# Design review: an antibody Fv against a Leptospira BolA protein

The target was a BolA family transcriptional regulator from an unclassified Leptospira, possibly a single domain of it. The site was a mostly helical surface, where acidic side chains lay alongside arginines and a small hydrophobic patch.

Target sequence: MRTTRIKNLLTDNFSPSKMEIIDFTNEHRGHSGQDGSDETHIRLHIGGEVFEDLTLLESHRRIQDCLKAEFASGLHALEIHILK

Starting Fv: VH: EVQLVESGGGLVQPGRSLKLSCLASGSTFSSYLMKWIRQAPGKGLEWVASISRSGKVIYYADTVKGRFTISRDNARNTLYLQMTSLRSEDTALYYCAADKYSKSGGLREFWGPGTVVTVSS VL: EIVLTQSPTTMAASPGEKVTLNCLASSSISFITWYQQKSGASPKLWIYGVSTLASGVPNRFSGSGSGTSYSLAISSMEAEDVATYYCLHELNPLKFTFGAGTKLELK

All structures here were computed, so every effect on binding is a prediction and not a measurement. Binder residues carry H: for the heavy chain or L: for the light chain, target residues have no prefix, and numbering is sequential along each chain.

In the starting model, the first lead, CDR-H2 met Glu49, Asp53 and the stretch from Asn13 to Ser15, while CDR-H3 rested on Asp53. CDR-L1 followed the helix from Glu58 to Lys68, and CDR-L3 reached Asn13, Phe14, Val50, Leu54 and Arg62.

## CDR-L1 and the edge of CDR-H2

Bearing tyrosine in place of L:Ser30, the binder in round 1 was predicted to bind less strongly than the current lead. Serine had hydrogen-bonded to Asp65 through both backbone and side chain, whereas tyrosine only lay against Arg61 and Asp65. A small hydrogen-bond donor probably suited the carboxylate better than a bulky ring.

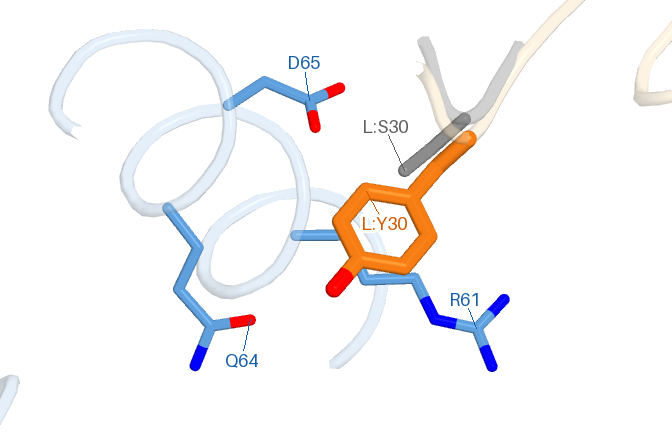
Tyrosine (orange, new) in place of L:Ser30 (gray, old), with target residues Arg61, Gln64 and Asp65 in blue. Throughout, dashed lines are the polar contacts of just the one model drawn; a bond that most other predictions lack is treated as absent in the text.

Round 2 put tyrosine in place of H:Lys56 and leucine in place of L:Phe31, and predicted affinity fell. Position H:56 only grazed Glu49 either way. Leucine kept Arg61 and Arg62 but lost Glu58, and the backbones of L:Glu90 and L:Leu91 stopped bonding to Arg62. That suggested a supporting role for the ring, though neither replacement was tested alone.

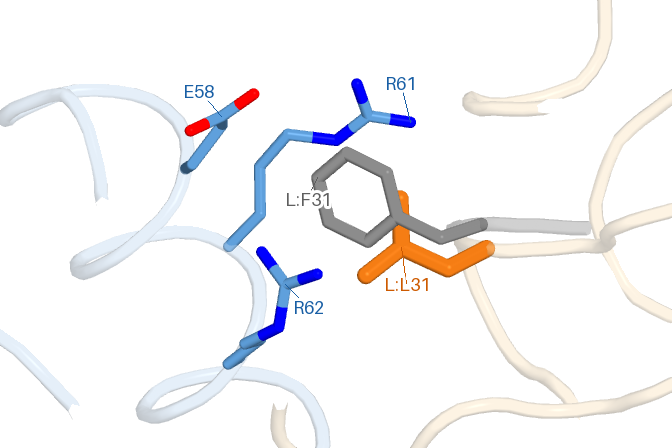
Leucine in place of L:Phe31, beside Glu58, Arg61 and Arg62.

## CDR-L3 at Leu54

With isoleucine in place of L:Pro93 in round 3, the complex was expected to form far less readily. Proline had rested against Leu54, but the variant could not be placed reliably on the target. Since isoleucine is also hydrophobic, proline's restraint of the loop backbone may have been what mattered.

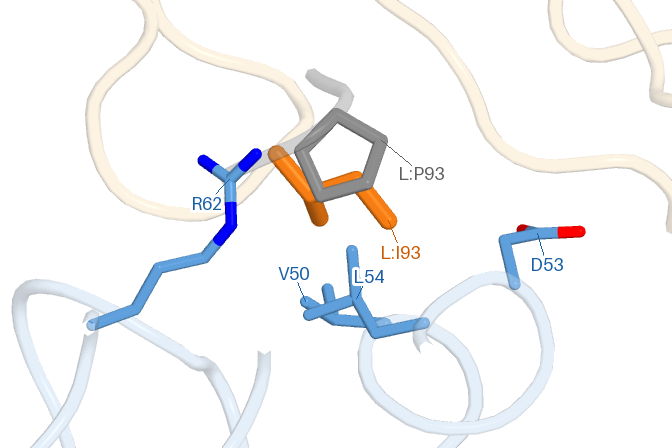
Isoleucine in place of L:Pro93, laid onto the earlier design's pose near Val50, Asp53, Leu54 and Arg62.

In round 4, asparagine in place of L:Pro93 greatly hindered modelled binding. Again no dependable arrangement emerged to compare with proline's Leu54 contact. Similar losses with polar and nonpolar side chains supported the inference that proline shaped the loop.

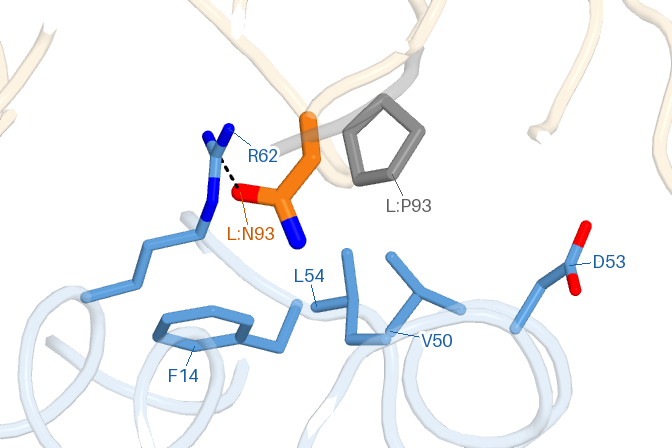
Asparagine in place of L:Pro93, with Phe14, Val50, Asp53, Leu54 and Arg62.

## Around Asn13 and Arg62

The round 5 binder, with asparagine in place of H:Tyr59, was predicted to engage the target less tightly than the current lead. Tyrosine had hydrogen-bonded to the backbone of Asn13, Phe14 and Ser15 and to the Ser15 side chain. Asparagine made no lasting contact, probably because it lacked the ring's reach and surface.

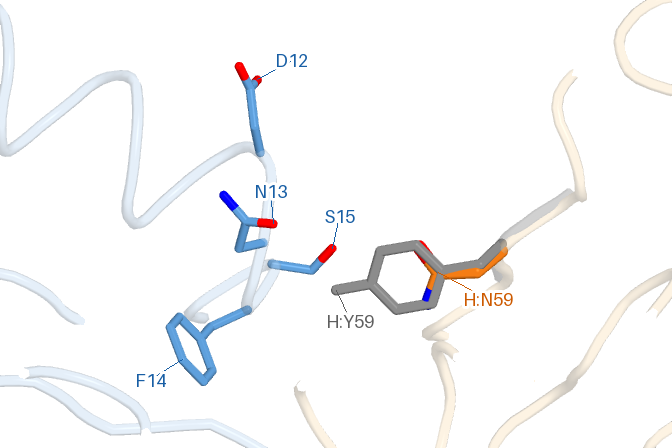
Asparagine in place of H:Tyr59, with Asp12, Asn13, Phe14 and Ser15.

Bearing glutamine in place of L:Glu90 and leucine in place of L:Asn92, the round 6 binder was computed to bind far less strongly. Glutamate had formed a salt bridge with Arg62, while asparagine had bonded to the Asn13 backbone and nestled against Phe14 and Val50. The variant's placement was too uncertain to read. Losing the charge, the asparagine amide or both could have been responsible.

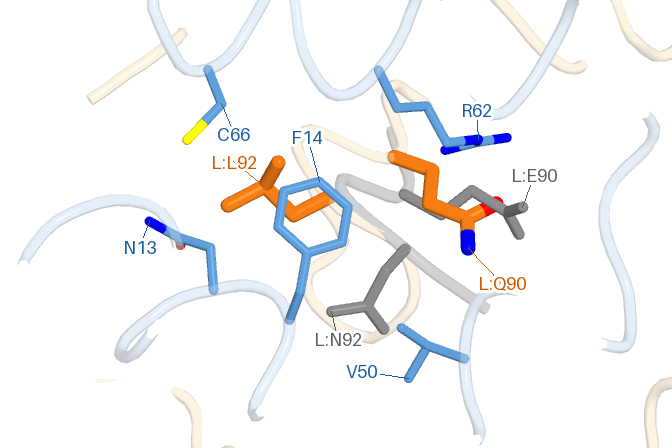
Glutamine in place of L:Glu90 and leucine in place of L:Asn92, near Asn13, Phe14, Val50 and Arg62.

## CDR-H3 at Asp53 and Glu58

Round 7 put arginine in place of H:Tyr101, and predicted affinity improved. Tyrosine had simply leaned on Asp53, whereas arginine hydrogen-bonded to that residue's backbone and formed a salt bridge with Glu58. A more polar side chain plausibly suited this acidic patch better than an aromatic one. This variant became the current lead.

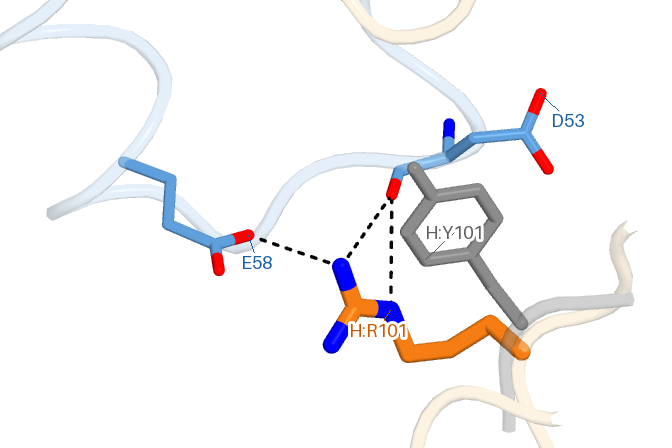
Arginine in place of H:Tyr101, with Asp53 and Glu58.

## CDR-L3 at Asn13 and CDR-H2 at the acidic patch

With arginine in place of H:Ser54 and glutamine in place of L:Leu91 in round 8, the complex was predicted to form less readily. Arginine exchanged serine's side-chain hydrogen bond to Glu49 for salt bridges with Glu49 and Glu52. Glutamine added a hydrogen bond to Asn13 but lost leucine's contact with Phe14. The new polar contacts may not have repaid the cost of shedding water, but the two effects could not be separated.

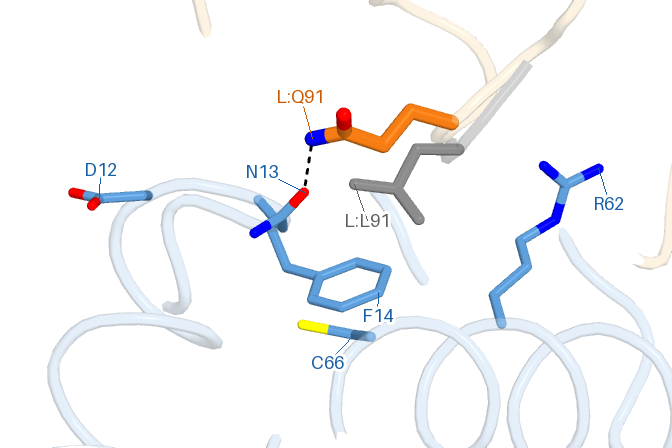
Glutamine in place of L:Leu91, near Asn13, Phe14, Arg62 and Cys66.

In round 9, valine in place of L:Leu91 helped predicted binding and was carried forward. Valine still touched Asn13 but gave up Phe14 and the backbone bond to Arg62, and H:Tyr59 lost its bond to the Phe14 backbone. These losses did not explain the gain, although a compact, branched side chain may have fitted the loop better.

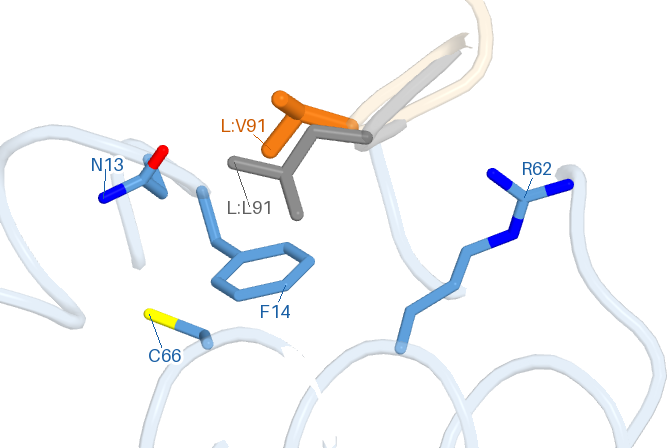
Valine in place of L:Leu91, near Asn13, Phe14, Arg62 and Cys66.

The round 10 binder, with histidine in place of H:Arg53 and tryptophan in place of L:Val91, was expected to engage far less tightly than the current lead. Histidine reduced the Asp53 salt bridge to a hydrogen bond and lost the backbone bond to Glu49. Tryptophan kept Asn13, reached Asp65 and Cys66, and restored the backbone bond to Arg62. Lost charge pairing or excess bulk could each have contributed.

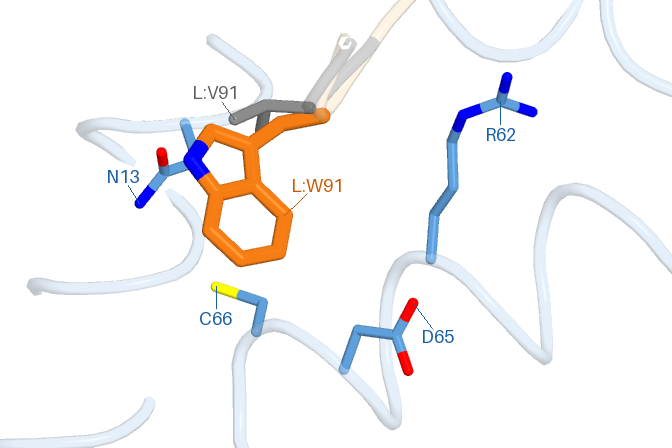
Tryptophan in place of L:Val91, with Asn13, Arg62, Asp65 and Cys66.

## Further along CDR-H3

Bearing lysine in place of H:Gly106, the round 11 binder was predicted to bind with about the same strength. Neither residue made sustained contact with the target, which probably explained the indifference. Glycine was retained.

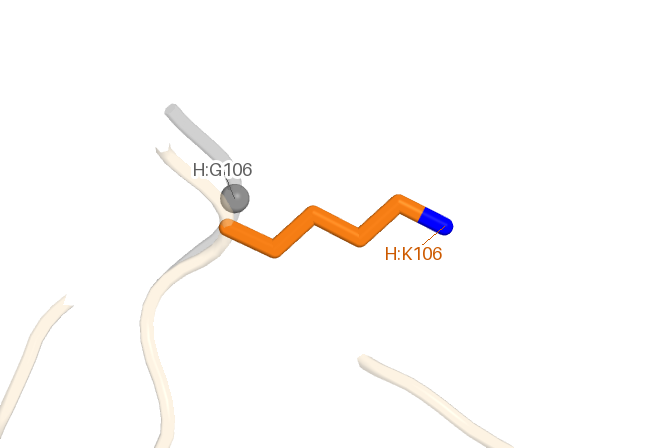
Lysine in place of H:Gly106, with no target residue close enough to draw.

## CDR-H2 and the light-chain contacts at Arg62

Round 12 put asparagine in place of H:Ser52 and tyrosine in place of L:Phe31, and computed affinity was compromised. Asparagine kept serine's hydrogen bond to Glu49 but not its close packing, and tyrosine touched the same residues as phenylalanine. H:Lys56 gained contact with Glu49 and L:Lys95 with Asn13, but H:Arg53 and H:Ser54 lost their backbone bonds to Glu49. A disturbed CDR-H2 was one plausible cause, though tyrosine's hydroxyl could not be excluded.

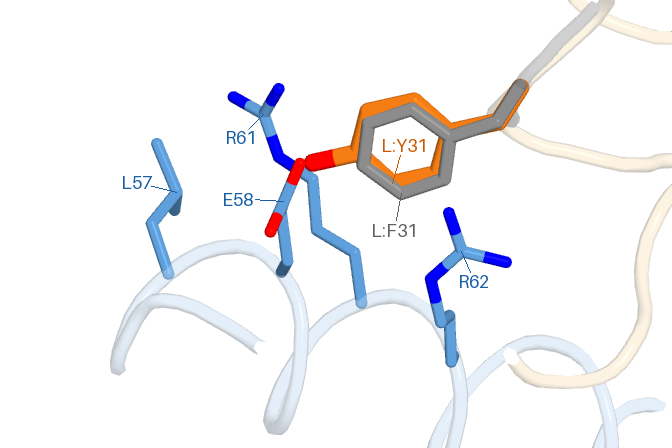
Tyrosine in place of L:Phe31, beside Leu57, Glu58, Arg61 and Arg62.

With phenylalanine in place of H:Tyr59 and aspartate in place of L:Glu90 in round 13, the complex was predicted to form more readily. Phenylalanine traded tyrosine's hydrogen bonds for packing along Asn13, Phe14 and Ser15. Aspartate kept only the salt bridge among glutamate's contacts with Arg62, and L:Lys95 gained a hydrogen bond to Asn13. The ring and the negative charge thus appeared sufficient. Both replacements entered the current lead, with their separate contributions unknown.

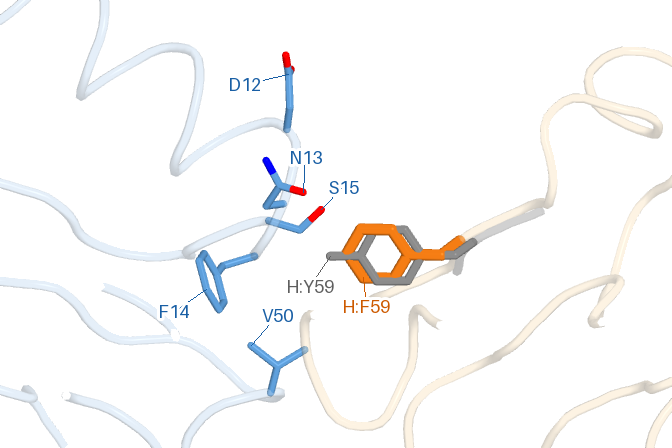
Phenylalanine in place of H:Tyr59, with Asp12, Asn13, Phe14, Ser15 and Val50.

In round 14, glutamine in place of H:Ser52 hindered predicted binding. Serine had bonded to the Glu49 side chain, while glutamine bonded instead to its backbone and to Asp53. H:Arg53 gained a salt bridge with Glu52 and H:Phe59 reached Val50, yet the H:Arg53 backbone again let go of Glu49. As in round 12, a larger residue seemed to disturb the loop's fit around that glutamate.

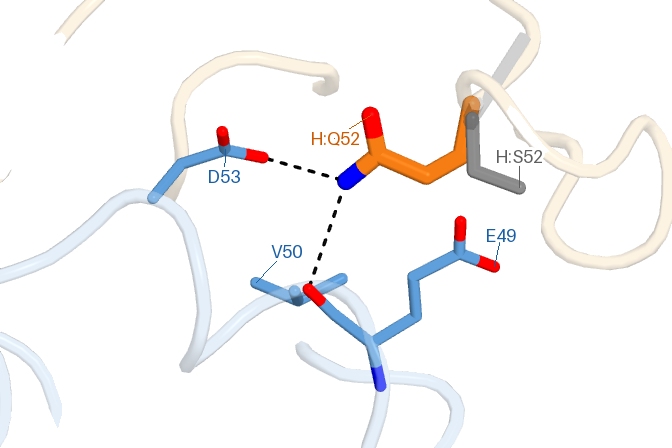
Glutamine in place of H:Ser52, near Glu49, Val50 and Asp53.

The round 15 binder, with arginine in place of H:Phe59, was modelled as engaging far less tightly than the current lead. Arginine only skimmed Asp12 through Ser15, where the ring had packed. Contacts shifted elsewhere too: H:Val57 gained Ser15, for example, while L:Val91 lost Asn13 and L:Ser30 lost its backbone bond to Asp65. Together with round 5, this suggested that the stretch preferred a flat aromatic partner.

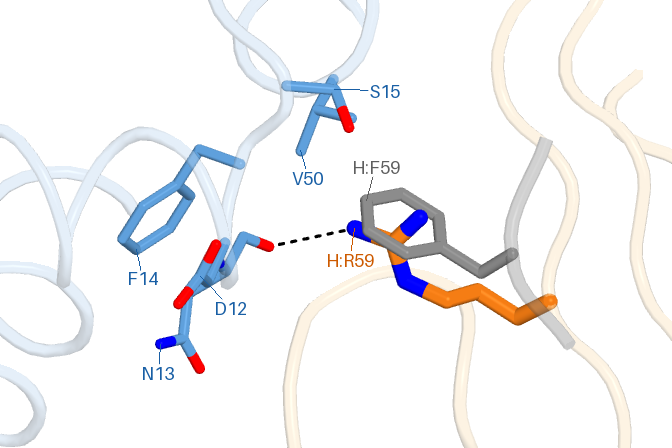
Arginine in place of H:Phe59, with Asp12, Asn13, Phe14, Ser15 and Val50.

## CDR-H3 at the acidic patch

Bearing asparagine in place of H:Arg101, the round 16 binder had essentially unchanged predicted strength, and arginine was kept. Asparagine lost the Glu58 salt bridge and only brushed Asp53. The bridge therefore looked dispensable in this background, and the round 7 gain may have owed something to removing tyrosine.

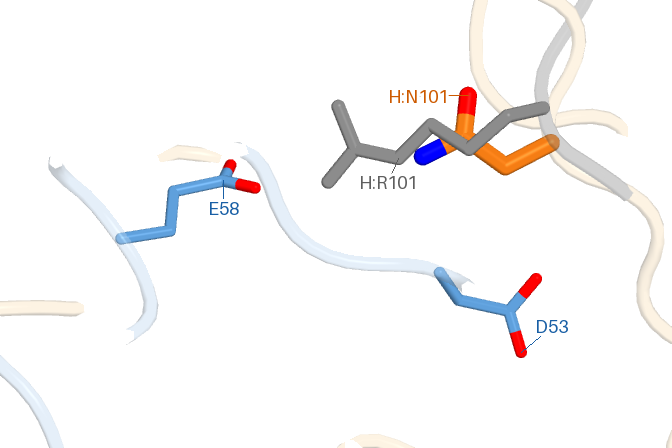
Asparagine in place of H:Arg101, with Asp53 and Glu58.

## The whole interface

The best design was the round 13 lead, predicted to bind far better than the start. It carried H:Phe59, H:Arg101, L:Asp90 and L:Val91, and its interface was modelled with confidence.

Final Fv: VH: EVQLVESGGGLVQPGRSLKLSCLASGSTFSSYLMKWIRQAPGKGLEWVASISRSGKVIFYADTVKGRFTISRDNARNTLYLQMTSLRSEDTALYYCAADKRSKSGGLREFWGPGTVVTVSS VL: EIVLTQSPTTMAASPGEKVTLNCLASSSISFITWYQQKSGASPKLWIYGVSTLASGVPNRFSGSGSGTSYSLAISSMEAEDVATYYCLHDVNPLKFTFGAGTKLELK

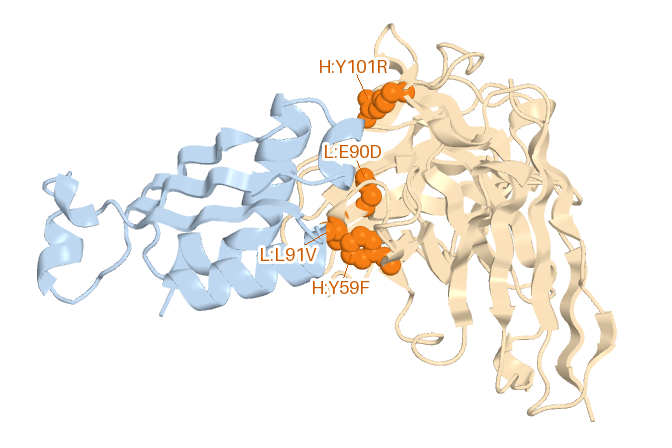
The final complex, with the target pale blue, the binder pale orange and side chains that differ from the start as orange spheres.

On the heavy chain, the predictions favored small serines at H:52 and H:54 around Glu49, arginine at H:53 facing Asp53, and an aromatic ring at H:59 along Asn13 to Ser15. Arginine and asparagine served about equally at H:101. On the light chain, they favored serine at L:30 for Asp65, phenylalanine at L:31 against the helix, and an acid at L:90 for Arg62, followed by compact L:Val91, polar L:Asn92 and rigid L:Pro93. The preferences at H:53, H:54, L:31, L:90 and L:92 rested only on paired replacements and were less certain.

The predictions argued against replacing L:Pro93, removing the ring at H:59, or enlarging H:Ser52 or L:Ser30. Extra contacts alone were a poor guide: modelled binding was best when CDR-H2 kept its close fit around Glu49 and CDR-L3 kept its proline and its charge partner for Arg62.